# Editing a minibinder against a KTSC domain-containing protein

Target, from Flavobacteriaceae: MTRFFKVSILISILTITISCGGKDCNSIDGSFDNYKNAMQVIKSSDFKFSDNCNTGKSSWIYDAEYYSCDGNIGYLIIETKSKNYIHSGVPIEMWNEFKNADSFGKYYNRNLKGRFRLTL

Starting binder, 93 residues: SLSEKEKKEIMKELKKKFAKVIKELLKKNPKKLKKIKDAEIEDMLYKVINDYEEELEENGIFVEEEEWQKLAEEAAKDGVKLFRKMIKKFLKQ

The site combines a target helix, including Gly105, Lys106, Asn109 and Arg110, with the strand residue Trp60 and loops carrying Ser58, Ser103 and Lys113. The binder meets it mainly through helix 3, with help from helix 4. All structures and binding effects here are computed and would need testing in the laboratory.

Each variant is compared with the baseline, the best design so far, beginning with the starting binder.

## Variant 1

Problem: Categorise Q69G, in helix 4, as predicted to enhance, reduce or preserve affinity.

Solution: Predicted to reduce it. Gln69 only grazes the target's Asn109 and Arg115, yet the glycine variant has no reliable pose. Glycine's flexibility may weaken the helix. The baseline stands.

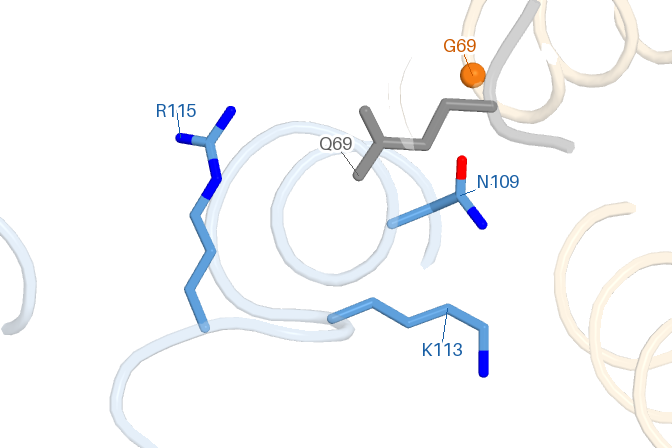
Q69G near the target's Asn109, Lys113 and Arg115, with the old side chain gray, the new orange and target residues blue. Dashes in these pictures mark polar contacts in a single prediction; a bond that most other predictions lack is treated as absent in the text.

## Variant 2

Problem: What is the predicted effect of E65S, in helix 4, on binding?

Solution: Neutral. Glu65 brushes the target's Lys113 and Gly114. Ser65 hydrogen-bonds to Arg115, and the binder's Met44 settles against the target's Ser59, but these gains bring no clear benefit. Glu65 stays.

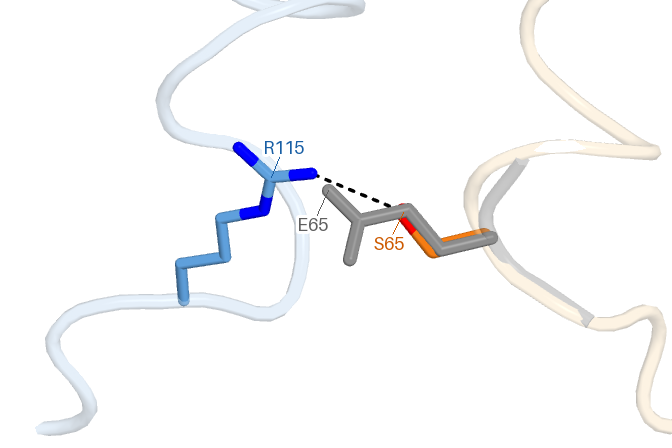
E65S beside the target's Arg115, with the old binder laid onto the new pose.

## Variant 3

Problem: Explain what E53Q, in helix 3, is expected to do to binding.

Solution: Predicted binding is essentially unchanged. Glu53 forms a salt bridge with the target's Lys113, while neutral Gln53 rests against it. The charge therefore seems dispensable here. The baseline keeps Glu53.

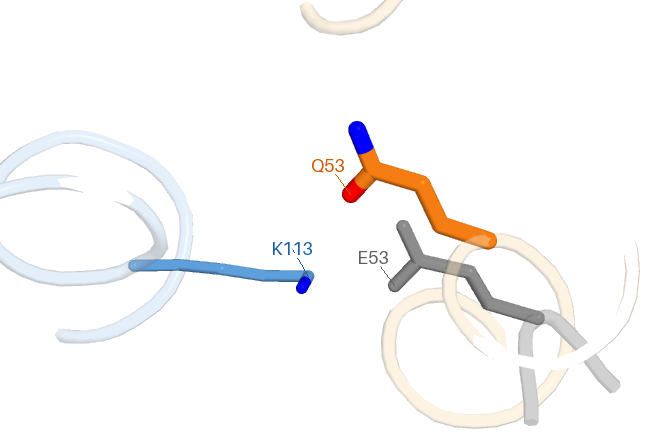
E53Q beside the target's Lys113.

## Variant 4

Problem: How would you classify D43Q, in helix 3, by computed affinity?

Solution: Strongly affinity-reducing in the model. Asp43 hydrogen-bonds to the target's Ser58 and Trp60 and to the backbone of Ser59 and Gly105. With glutamine, no dependable pose emerges. An amide probably cannot replace a carboxylate that accepts hydrogen bonds through both oxygens. Asp43 stays.

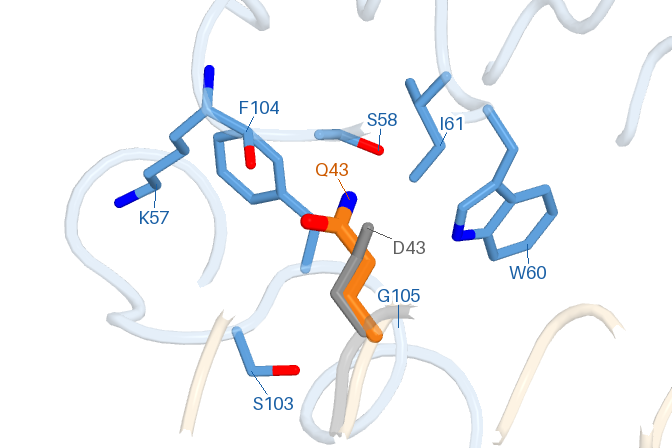
D43Q laid onto the baseline pose, among the target's Ser58, Trp60, Ser103 and Gly105.

## Variant 5

Problem: What effect is N50P, in helix 3, predicted to have on binding?

Solution: Strongly negative. Asn50 lies against the target's Lys113, whereas the proline variant cannot be placed with confidence. Proline lacks a backbone NH and likely distorts the main binding helix. The edit is dropped.

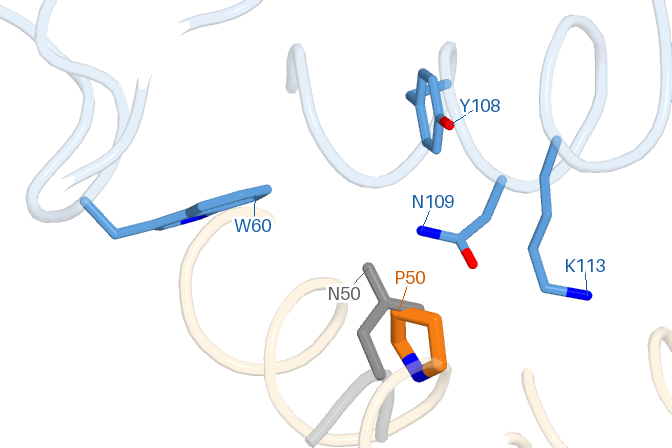
N50P near the target's Trp60, Tyr108, Asn109 and Lys113.

## Variant 6

Problem: Explain what A39L, in helix 3, does to modelled binding.

Solution: It impairs predicted binding. Ala39 sits against the target's Asp102, and its backbone hydrogen-bonds to Ser103. Leucine leaves the pose uncertain, perhaps because its branched side chain crowds this close approach. Ala39 stays.

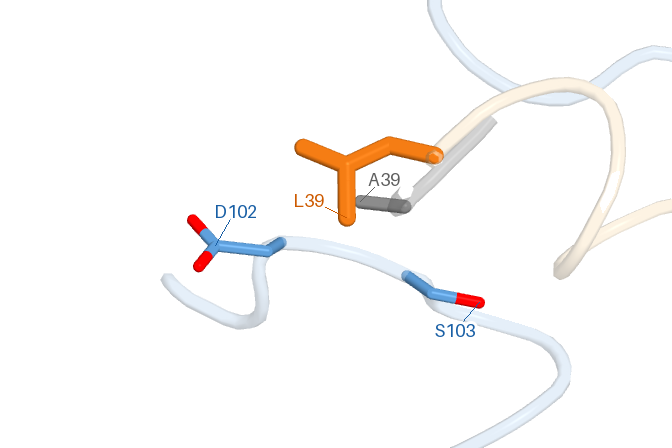
A39L beside the target's Asp102 and Ser103.

## Variant 7

Problem: Categorise A39R by its predicted effect on affinity.

Solution: Strongly affinity-reducing in the model. Arginine could in principle pair with the target's Asp102, which alanine touches, but no credible pose results. Bulk may again be the obstacle, compounded by nearby target lysines. The baseline stands.

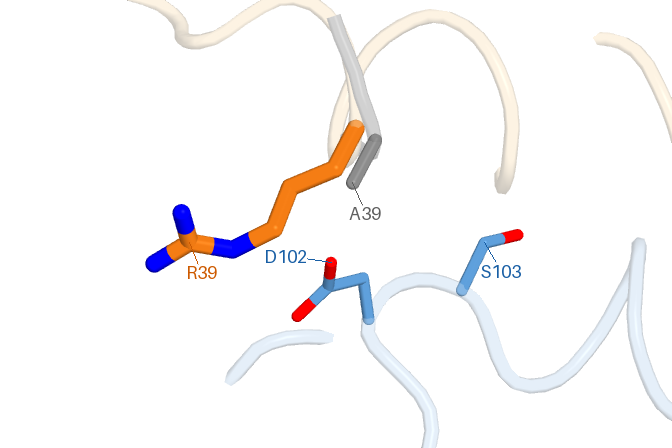
A39R beside the target's Asp102 and Ser103.

## Variant 8

Problem: What is the computed effect of A39Y on binding?

Solution: Negative. With a ring replacing the methyl group beside the target's Asp102 and Ser103, the pose is again unreliable. Aliphatic, charged and aromatic replacements all lose ground, suggesting that size matters most. Alanine is retained.

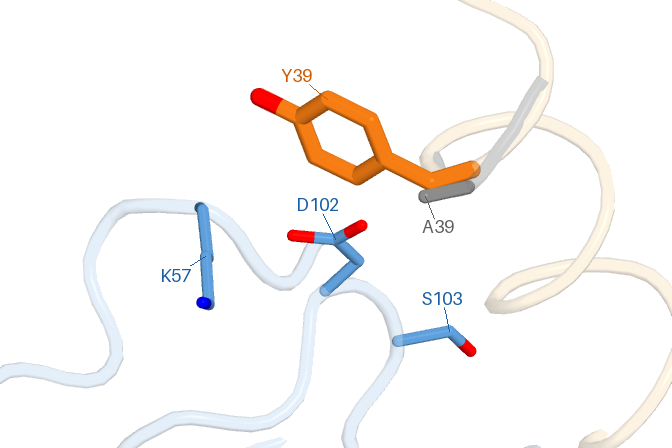
A39Y near the target's Lys57, Asp102 and Ser103.

## Variant 9

Problem: Explain what D43K is expected to do to binding.

Solution: It severely impairs predicted binding, and the pose becomes uncertain. Lysine's ammonium group cannot accept hydrogen bonds, so it probably cannot stand in for aspartate among the target's Ser58, Trp60 and backbone NH groups. Asp43 stays.

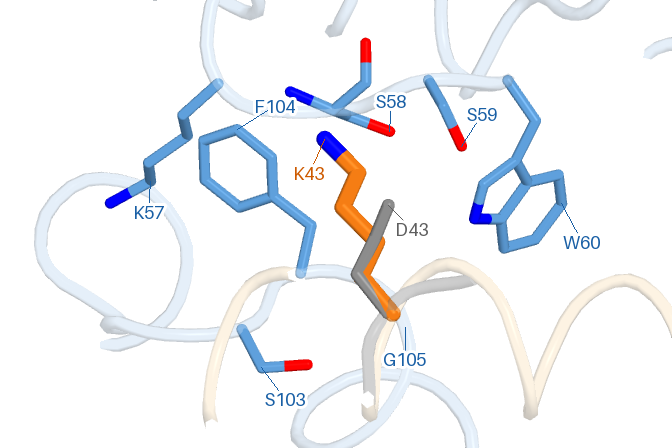
D43K laid onto the baseline pose, near the target's Ser58, Ser59, Trp60 and Gly105.

## Variant 10

Problem: Which affinity category does the prediction give E73D, in helix 4?

Solution: Affinity-enhancing. The shorter acid keeps the salt bridge to the target's Arg110. Elsewhere, the binder's Glu65 gains one with Arg115, while its Glu42 loses one with Lys106. Helix 4 may sit more favorably, though this exchange does not clearly explain the gain. E73D joins the baseline.

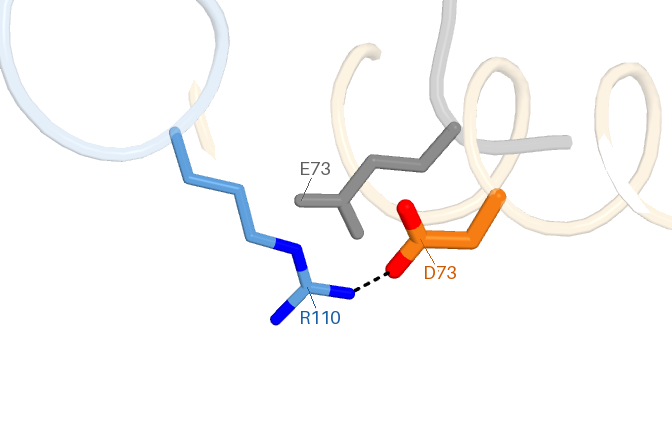
E73D beside the target's Arg110.

## Variant 11

Problem: What is the predicted effect on binding of Y46H, in helix 3?

Solution: Neutral. Histidine covers the target's Gly105, Lys106 and Asn109 as tyrosine does, and adds hydrogen bonds to Asn109. The binder's Glu42 also regains Lys106, Asp43 bonds to Ser59, and Asn50 meets Trp60. The extra contacts bring no net advantage, and either ring seems adequate. Tyr46 stays.

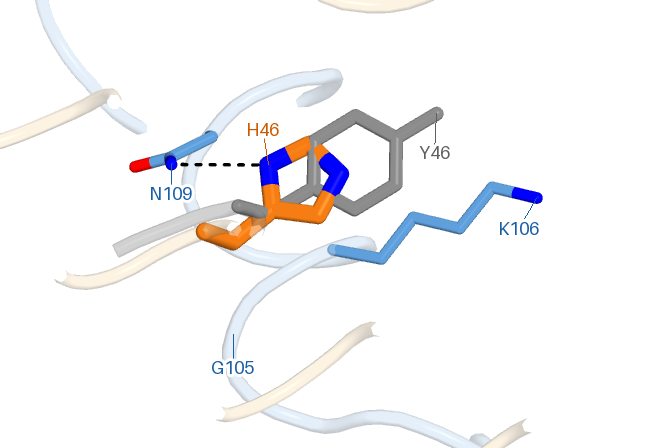
Y46H against the target's Gly105, Lys106 and Asn109.

## Variant 12

Problem: Explain what W68R, in helix 4, does to computed binding.

Solution: It greatly enhances predicted binding. Trp68 has no steady target contact. Arg68 hydrogen-bonds to both the side chain and backbone of the target's Asn109 and lies against Lys113. The binder's Glu53 also gains a hydrogen bond to Asn109, and Glu57 a salt bridge to Lys113. Arginine's reach and donor groups appear to tie this patch together. The baseline becomes W68R/E73D.

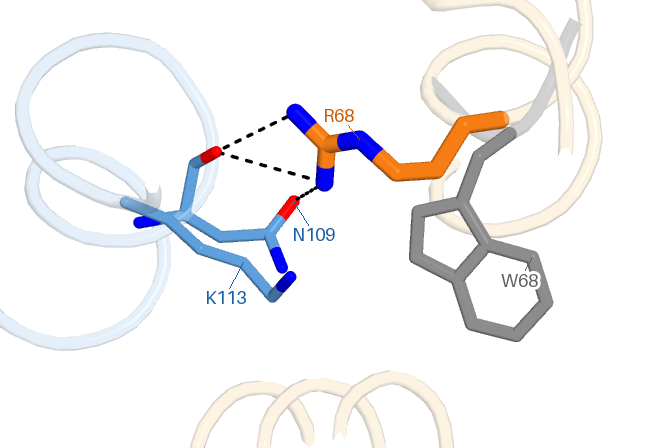
W68R beside the target's Asn109 and Lys113.

## Variant 13

Problem: Categorise K47E, in helix 3, by predicted affinity.

Solution: Strongly affinity-reducing in the model. Both side chains lie against the target's Trp60, but their neighbors shift. The binder's Ala39 loses Asp102, and Asp43 loses its packing on Ser58 and a backbone hydrogen bond with Trp60. New contacts from Asp43 to Ser103 and from Asn50 to Trp60 and Gly105 do not compensate. A cation may suit the indole ring better, and an acid one turn from Asp43 may unsettle it. Lys47 stays.

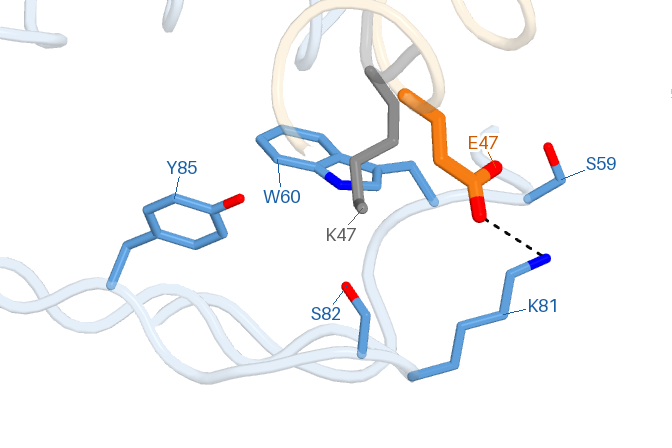
K47E near the target's Ser59, Trp60, Ser82 and Tyr85.

## Variant 14

Problem: What effect on binding is computed for R68Y?

Solution: Strongly negative. Tyrosine, like the original tryptophan, finds no lasting target contact. Arginine's contacts with the target's Asn109 and Lys113 vanish, as do those the binder's Glu53 and Glu57 gained alongside it. Aromatic bulk seems no substitute for a long, flexible donor. Arg68 stays.

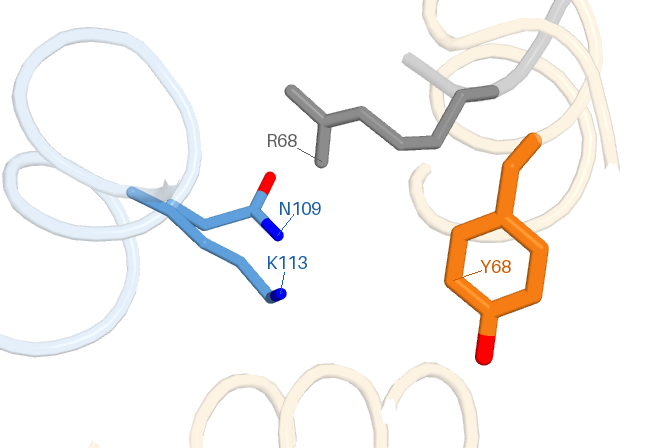
R68Y near the target's Asn109 and Lys113.

## Variant 15

Problem: Explain what Y46R is expected to do to binding.

Solution: It severely impairs predicted binding. Tyr46 covers the target's Gly105, Lys106 and Asn109, while arginine yields no trustworthy pose. Since histidine is tolerated, a ring may be what fits over the glycine, and a positive charge may be repelled by Lys106 and Arg110. The edit is dropped.

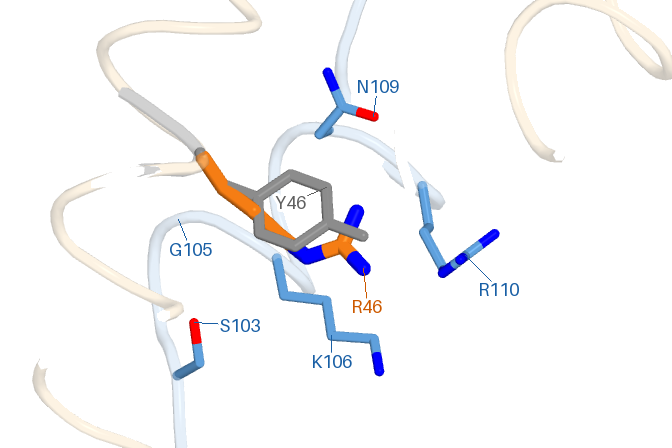
Y46R laid onto the baseline pose, near the target's Gly105, Lys106, Asn109 and Arg110.

## Variant 16

Problem: Categorise D43E by its computed effect on affinity.

Solution: Affinity-enhancing in the model. Glutamate keeps aspartate's hydrogen bonds to the target's Ser58 and Trp60 and to the backbone of Phe104 and Gly105. It also bonds to Ser103 through its side chain rather than its backbone, and adds packing against Trp60 and Phe104. The binder's Asn50 gains a hydrogen bond to the Gly105 backbone. The longer acid seems to fill the pocket better. Similarly sized glutamine fares badly on the starting binder, which points to the carboxylate as the key. D43E joins the baseline.

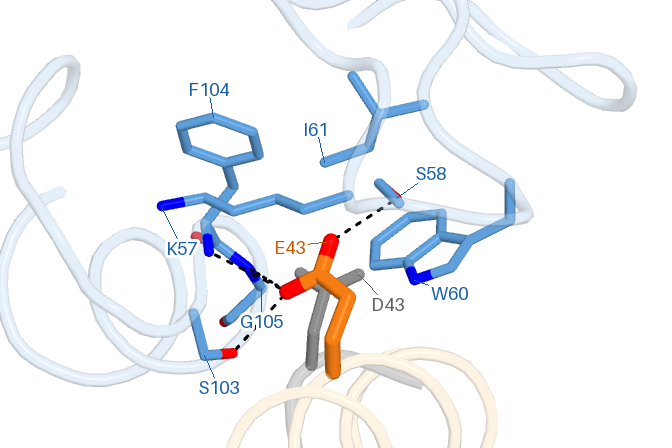
D43E among the target's Ser58, Trp60, Ser103, Phe104 and Gly105.

## The final design

The best design is D43E/W68R/E73D, with a confidently modelled interface and far better predicted binding than the starting binder.

Final binder: SLSEKEKKEIMKELKKKFAKVIKELLKKNPKKLKKIKDAEIEEMLYKVINDYEEELEENGIFVEEEERQKLADEAAKDGVKLFRKMIKKFLKQ

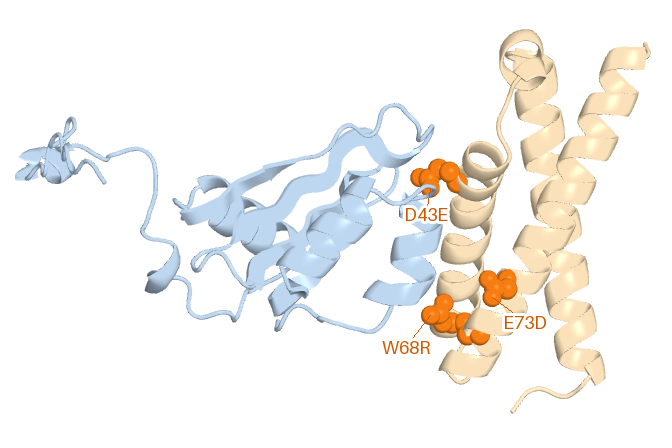
The final complex, with the target pale blue, the binder pale orange and side chains that differ from the start as orange spheres.

## What this target wants

The predictions favor a carboxylate at binder position 43, preferably glutamate, collecting hydrogen bonds from the target's Ser58, Trp60 and the start of its helix. Around it they favor small Ala39, a tyrosine or histidine ring at 46 over Gly105, and Lys47 against Trp60.

On helix 4, the largest predicted gain comes from Arg68 reaching the target's Asn109, and aspartate is preferred to glutamate at 73, facing Arg110. The binder's Glu42, Glu54, Glu57 and Glu65 pair with the target's Lys106, Lys83, Lys113 and Arg115, respectively. Positions 53 and 65 tolerate the neutral polar residues tried on the starting binder.

The predictions disfavor bulk at 39, glutamine or lysine at 43, arginine at 46, glutamate at 47, tryptophan or tyrosine at 68, and the helix-weakening residues proline at 50 and glycine at 69.